Designing a small helical binder for the ribonuclease P protein component

A surface rich in lysine, with aromatic side chains among the charges, poses a chemical problem: a partner must cover the nonpolar parts while giving nearby polar groups something in return for the water they lose. Such a site lies on the ribonuclease P protein component, the target here. All structures and effects on binding are computed estimates, untested by experiment.

Target sequence: MKNFDKFSTNEEFSSVYKVGKKWHCEGVIIFYLNSYEKKIAVVASKKVGKAVVRNRSKRILRALFAKFERYLQDGKYIFVAKNEITELSFSRLEKNLKWGLKKLECFK

Starting binder, a minibinder of 86 residues: SDEELREEAVRRAERVLDYIREEIFDQITREEDRLVTRIFFYVYGEDDDERAFKRALEELRRLARERGLDRLAELAQEVIEVLDRI

Predicted structure:
Amino acid sequence: MKNFDKFSTNEEFSSVYKVGKKWHCEGVIIFYLNSYEKKIAVVASKKVGKAVVRNRSKRILRALFAKFERYLQDGKYIFVAKNEITELSFSRLEKNLKWGLKKLECFK
Amino acid sequence: SDEELREEAVRRAERVLDYIREEIFDQITREEDRLVTRIFFYVYGEDDDERAFKRALEELRRLARERGLDRLAELAQEVIEVLDRI
Repeated sequence: MKNFDKFSTNEEFSSVYKVGKKWHCEGVIIFYLNSYEKKIAVVASKKVGKAVVRNRSKRILRALFAKFERYLQDGKYIFVAKNEITELSFSRLEKNLKWGLKKLECFK
Repeated sequence: SDEELREEAVRRAERVLDYIREEIFDQITREEDRLVTRIFFYVYGEDDDERAFKRALEELRRLARERGLDRLAELAQEVIEVLDRI
């Protein structure tokens, strides 16, 4: 995630899920808020599993975000790993995430 | 079962978050926002502190009632009622 930064405050983070748009895909939920800023956070539900599984799931979503990031509009993104994520191949999750980002009109 | 009730509480809490985002995003105070953030991480994140979750909903309900945000208070009440059955 070379061009996007971590969220700085709770208020910045909450503005995305409080004001932004939401899209639910198999394995991932996307929250997006249009902004001049470039922010990304990845969160994993406790239902994904134990810490090792959650950290792996978050790492997978970060890798997918990095793959898309140069094609994405400026803005603030939150990806939530859902429990189904452990049953999805990287390729299928990539397809789901790309479709969700397209539906949220996040591509340039 | 208690697990089914917990799952229902999470689903209803998601409705609280959705209502805020869709209907009243510009009316949430800083104090309420802190409570909403705790609820968010219980619903979507790694927070598993059920007592803190319930307290956050109770406080959100109280603040919502004080400010006349009746639908928000009603939605928070629905979650609390499910949690009370556990």

Each design changes the parent sequence, meaning the best binder so far, and is compared with it.

Q: The binder's Thr37, in helix 2, hydrogen-bonds to the target's Tyr17. What is the predicted outcome of changing Thr37 to Ser?

A: A reduction in binding. Serine keeps the hydrogen bonding, so the contacts do not explain the loss.

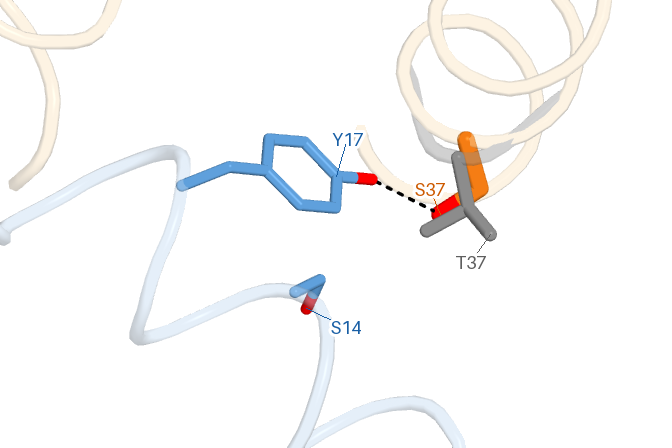
Thr37 to Ser beside the target's Ser14 and Tyr17, with the old side chain gray, the new one orange and target residues blue. The close-ups each come from a single predicted structure, whose polar contacts are dashed; a bond that most other predictions lack is treated as absent in the text.

Q: The binder's Val36, also in helix 2, rests against the target's Tyr17. Does Val36 to Trp bring stronger predicted binding?

A: No, it weakens sharply, and no reliable bound arrangement emerges. The bulky indole may not fit where valine sits.

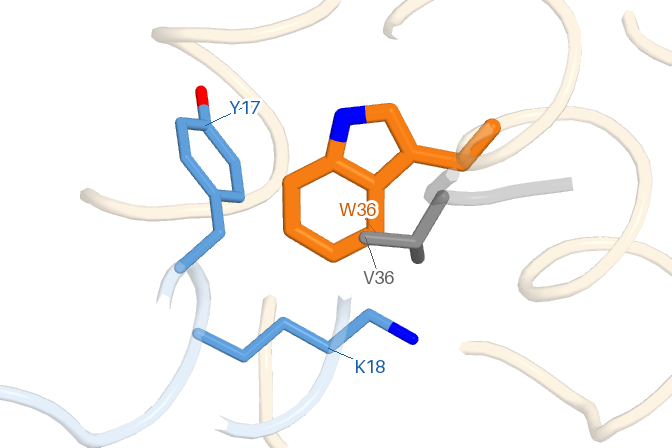
Val36 to Trp, with the target's Tyr17 and Lys18.

Q: The binder's Phe40, in helix 2, contacts the target's Phe13, Tyr17 and Phe31. Its Glu46, in the following loop, forms salt bridges with the target's Arg54 and Lys58. Assume Phe40 to Tyr and Glu46 to Tyr are introduced together. Is binding predicted to drop?

A: Yes, steeply. The binder's placement becomes uncertain, and neither change can be blamed alone.

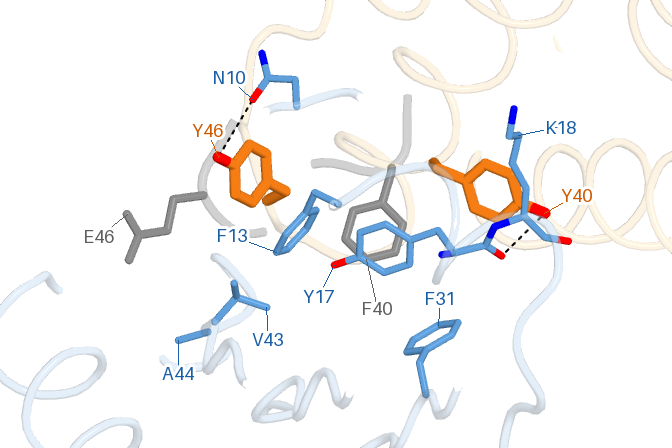
Phe40 to Tyr and Glu46 to Tyr, with target residues including Phe13, Tyr17, Phe31 and Val43.

Q: The binder's loop residue Asp48 lies against the target's Lys46. What is the expected outcome of Asp48 to Tyr?

A: Weaker binding. Tyrosine keeps that contact and hydrogen-bonds to the target's Arg54, but the binder's Arg30 loses its salt bridge to the target's Glu11. A negative charge may suit this basic patch better.

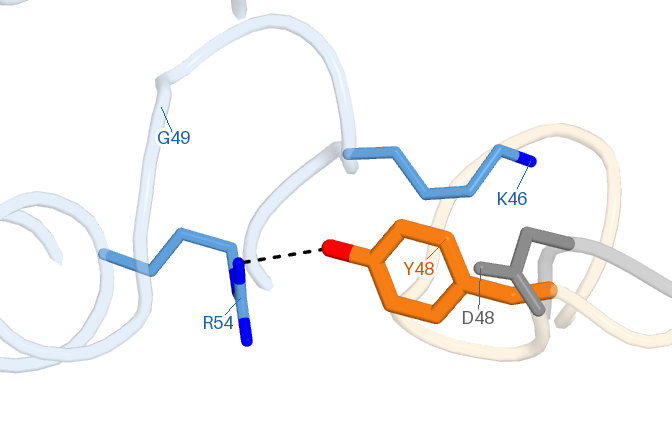
Asp48 to Tyr, with the target's Lys46, Gly49 and Arg54.

Q: In the binder's helix 1, Val10 has no lasting target contact, while Phe25 leans on the target's Lys18 and Val19. Do Val10 to Asp and Phe25 to Arg together strengthen predicted binding?

A: Yes, and this becomes the parent sequence. Asp10 forms a salt bridge with the target's Lys47, while Arg25 keeps the Val19 contact. The new charge pair plausibly helps, though neither change is tested alone.

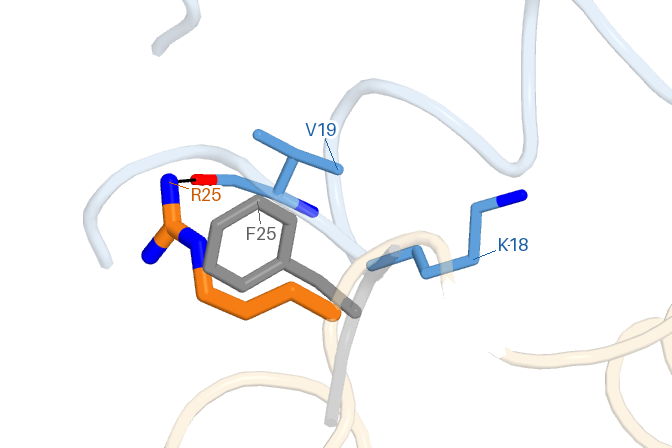
Phe25 to Arg, with the target's Lys18 and Val19.

Q: Assume the binder's Thr37, still hydrogen-bonded to the target's Tyr17, becomes Asp. Is binding predicted to drop?

A: Yes. Aspartate keeps a bond to Tyr17 and pairs with the target's Lys18, but the binder's Asp33 loses its bond to the target's Ser14 and other salt bridges rearrange. Both Ser and Asp lack threonine's methyl group, which may help seat the helix.

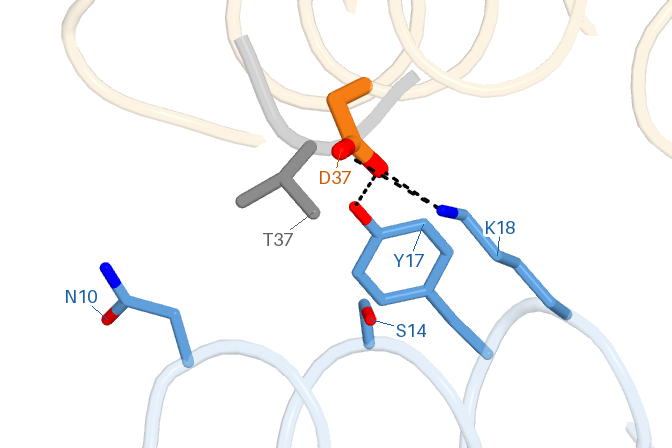
Thr37 to Asp, with the target's Asn10, Ser14, Tyr17 and Lys18.

Q: The binder's Glu46 pairs with the target's Arg54 and Lys58. What is the predicted outcome of Glu46 to Leu?

A: A large reduction. Leucine settles against the target's Phe13 and Val43 instead, and the binder's Tyr44 and Gly45 lose their backbone bonds to the target's Ser45 and Lys46. The Asp10 salt bridge also goes. In this arrangement, the nonpolar contact apparently cannot repay those losses.

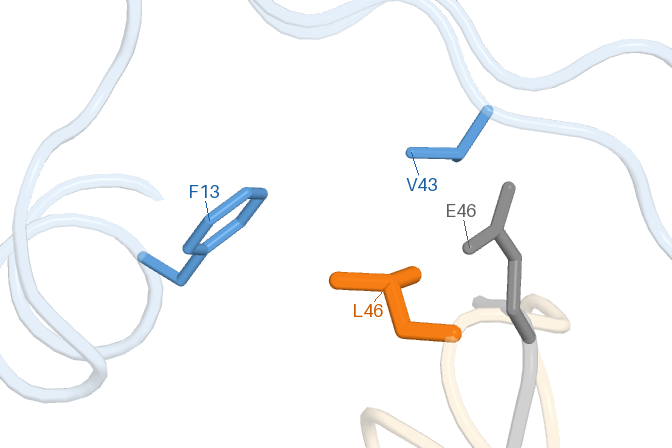
Glu46 to Leu near the target's Phe13 and Val43, with the old binder overlaid on the new pose.

Q: The binder's Phe40 sits among the target's Phe13, Tyr17 and Phe31. Does Phe40 to His bring stronger predicted binding?

A: No, it weakens greatly. Histidine contacts the target's Tyr17 and Lys18, and its smaller, more polar ring may cover that surface poorly.

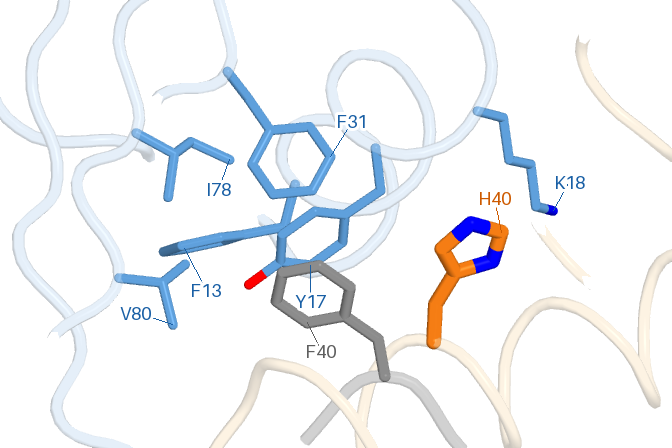
Phe40 to His, with target residues including Phe13, Tyr17, Lys18 and Phe31.

Q: The binder's Asp26, in helix 1, grazes the target's Lys18 and Val19, while Glu46 holds its salt bridges. Assume Asp26 to Glu and Glu46 to Phe are introduced. Is binding predicted to drop?

A: Yes, by a lot. Glu26 finds no regular partner, and Phe46 moves to the target's Phe13 and Val43. The backbone bonds from the binder's Tyr44 and Gly45 break again, a possible cause, although the two changes are not separated.

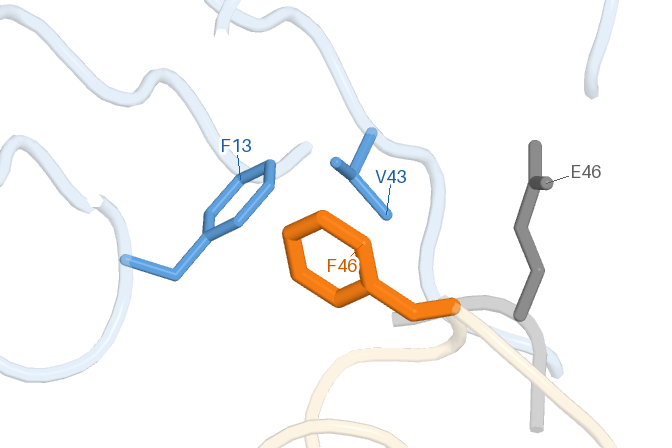
Glu46 to Phe near the target's Phe13 and Val43, with the old binder superimposed on the new pose.

Q: The binder's Tyr42, in helix 2, touches the target's Lys46 and makes a backbone hydrogen bond there, while Glu46 pairs with the target's Arg54 and Lys58. What is the computed outcome of Tyr42 to Glu with Glu46 to Tyr?

A: A large reduction, with no dependable model of the complex. Both designs with Tyr46 end this way, but each also carries another change.

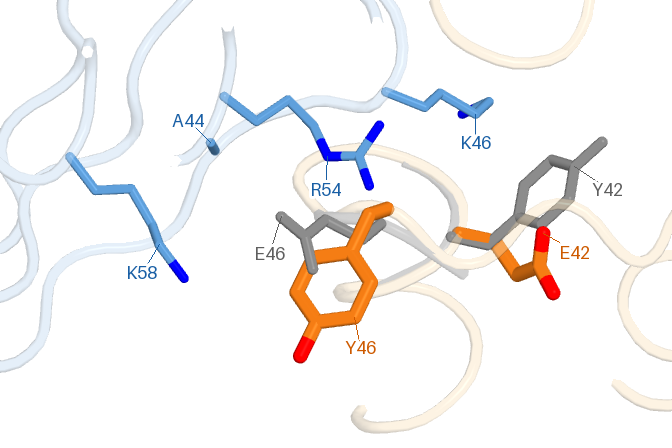
Tyr42 to Glu and Glu46 to Tyr, with the target's Ala44, Lys46, Arg54 and Lys58.

Q: The binder's Asp10 pairs with the target's Lys47. Does Asp10 to Glu bring stronger predicted binding?

A: No, it roughly matches the parent sequence, which keeps Asp10. Glutamate reaches both Lys46 and Lys47 on the target, while the binder's Arg30 loses its salt bridge. Either acid seems to serve.

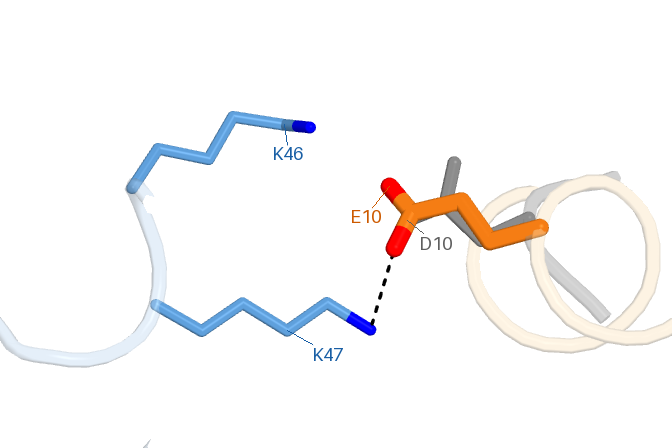
Asp10 to Glu, with the target's Lys46 and Lys47.

Q: Assume Phe40 to Tyr is introduced alone, where the binder's ring meets the target's Phe13, Tyr17 and Phe31. Is binding predicted to drop?

A: No, it is predicted to rise, and Tyr40 joins the parent sequence. The binder shifts, laying Tyr40 against the target's Tyr17 and Lys18. Its Glu7 and Glu14 gain hydrogen bonds to the target's Asn83 and His24, respectively. Histidine reaches the same neighbors as Tyr40, so the larger ring may be what counts.

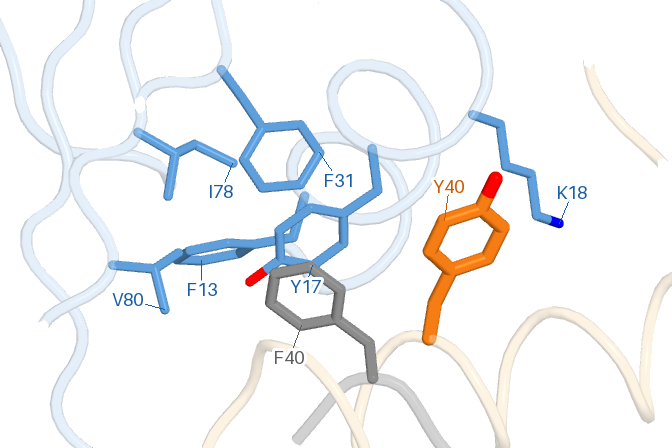
Phe40 to Tyr, with target residues including Phe13, Tyr17, Lys18 and Phe31.

Q: The binder's Thr37 now hydrogen-bonds to the target's Lys18, and Tyr40 lies against Tyr17 and Lys18. What is the predicted outcome of Thr37 to Ser with Tyr40 to Gln?

A: A large reduction. Ser37 bonds to the target's Ser14 and Lys18, and Gln40 keeps the same neighbors, but the binder's Phe41 loses contact with the target's Ser14 and Tyr17. Losing the ring may loosen the fit, though Ser37 is also unfavorable alone in the starting binder.

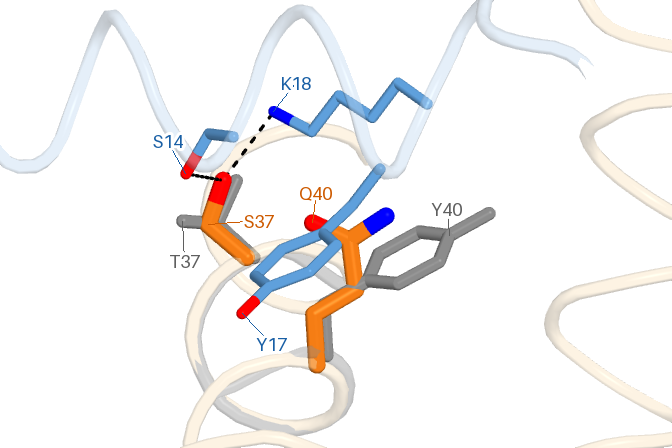
Thr37 to Ser and Tyr40 to Gln, with the target's Ser14, Tyr17 and Lys18.

Q: The binder's Asp33, in helix 2, forms a salt bridge with the target's Lys18. Does Asp33 to Asn bring stronger predicted binding?

A: No, it weakens. Asparagine still hydrogen-bonds to Lys18 and has nearly the same shape, which suggests that the charge itself matters.

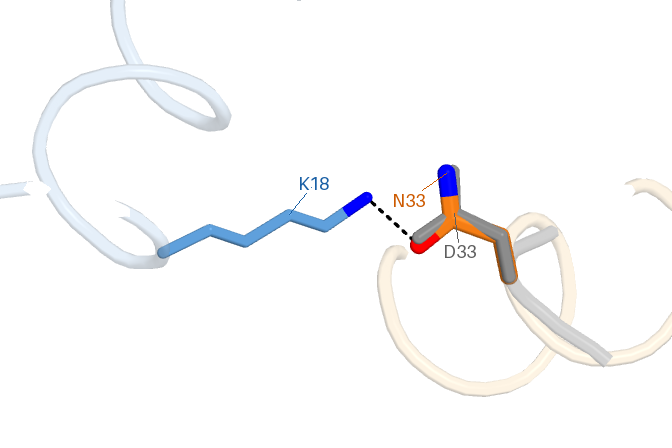
Asp33 to Asn, with the target's Lys18.

Q: The binder's Phe41, in helix 2, nestles among the target's Asn10, Phe13, Ser14 and Tyr17. Assume Phe41 to Tyr is introduced. Is binding predicted to drop?

A: Yes, sharply. Tyrosine hydrogen-bonds to the backbone of Asn10 and still touches Ser14 and Tyr17, but loses Phe13. Accommodating the hydroxyl may pull the ring from its nonpolar partner.

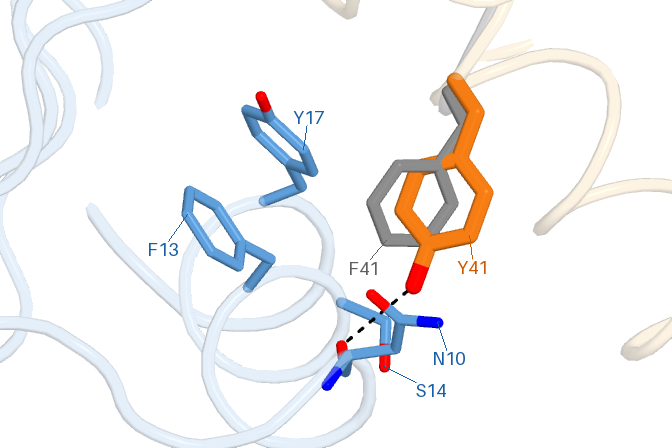
Phe41 to Tyr, with the target's Asn10, Phe13, Ser14 and Tyr17.

Q: The binder's Asp18, in helix 1, pairs with the target's Lys22, and its Asp33 with the target's Lys18. What is the expected outcome of Asp18 to Gln with Asp33 to Trp?

A: Much weaker binding. Gln18 has no stable contact, Trp33 only rests against Lys18, and the binder's Glu14 lets go of the target's Lys22 and His24. Lost charge pairing is the likely cost, with each change's share unknown.

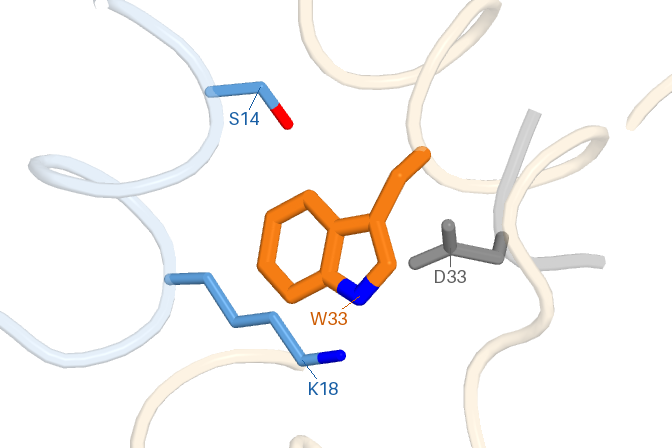
Asp33 to Trp, with the target's Ser14 and Lys18.

Q: The binder's Phe41 contacts the target's Asn10, Phe13, Ser14 and Tyr17. Does Phe41 to Asn bring stronger predicted binding?

A: No, it falls greatly. Asparagine holds none of these contacts, probably being too short and polar to replace the ring.

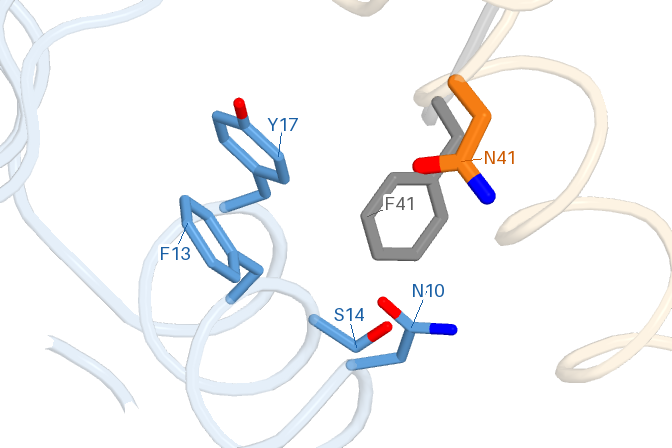
Phe41 to Asn, with the target's Asn10, Phe13, Ser14 and Tyr17.

Q: Assume the binder's Phe41, with those same neighbors, becomes Pro. Is binding predicted to drop?

A: Yes, steeply. Proline makes no lasting target contact, and the bonds to the target's Asn83 and His24 disappear. It may also distort helix 2, since it lacks a backbone amide hydrogen.

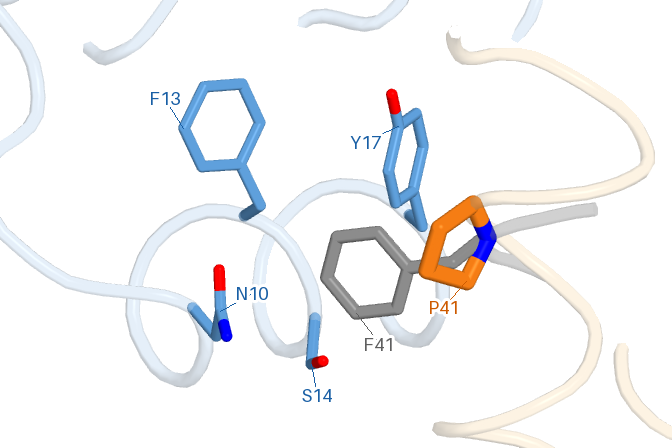
Phe41 to Pro, with the target's Asn10, Phe13, Ser14 and Tyr17.

Q: In the current parent sequence, Glu46 touches the target's Val43 and Ala44, hydrogen-bonds to the Ala44 backbone and pairs with Lys58. What is the predicted outcome of Glu46 to Leu here?

A: An improvement, and it is carried forward. Leucine meets the target's Phe13 and Val43, while the binder's Tyr42 gains contact with the target's Lys47 and its Tyr44 gains a backbone hydrogen bond with the target's Tyr17. Leucine has the same partners as in its earlier, unfavorable design, so the shift accompanying Tyr40 probably lets it reach them at less cost.

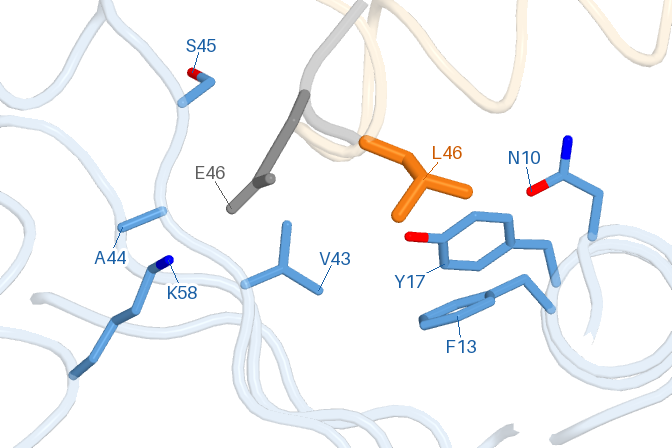
Glu46 to Leu, with target residues including Phe13, Val43, Ala44 and Lys58.

This design is the best overall, carrying Val10 to Asp, Phe25 to Arg, Phe40 to Tyr and Glu46 to Leu. Its interface is modeled with confidence, and its predicted binding far exceeds that of the starting binder.

Final sequence: SDEELREEADRRAERVLDYIREEIRDQITREEDRLVTRIYFYVYGLDDDERAFKRALEELRRLARERGLDRLAELAQEVIEVLDRI

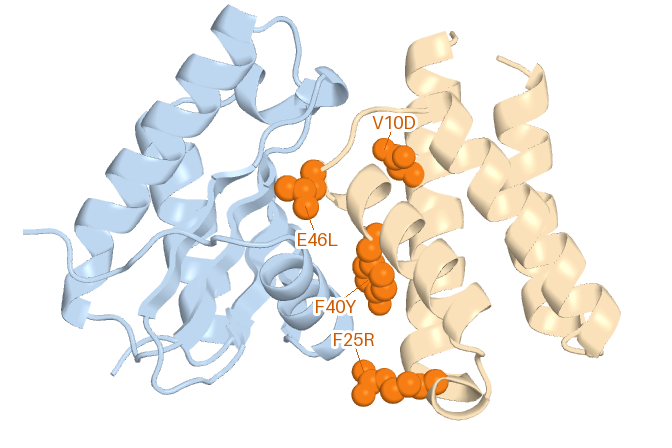
The whole final complex, with the target pale blue, the binder pale orange and side chains that differ from the start as orange spheres.

The predictions favor an aromatic center on helix 2. The binder's Phe41 covers the target's Phe13 and Tyr17, and Tyr40 lies against the target's Tyr17 and Lys18. The binder's Tyr44, never varied, reaches the target's Tyr17, Lys22, Ile29 and Phe31. Leu46 suits the target's Phe13 and Val43, but is favored only once Tyr40 is present.

Around that center, the models favor acids facing the target's lysines: Asp or Glu at binder position 10 for Lys47, Asp33 for Lys18, and Glu14 and Asp18 for Lys22, though those last two are never changed alone. They also favor keeping the binder's Thr37 and Asp48. They argue against Trp at 36, His at 40, Tyr, Asn or Pro at 41, and removing the charge that faces the target's Lys18.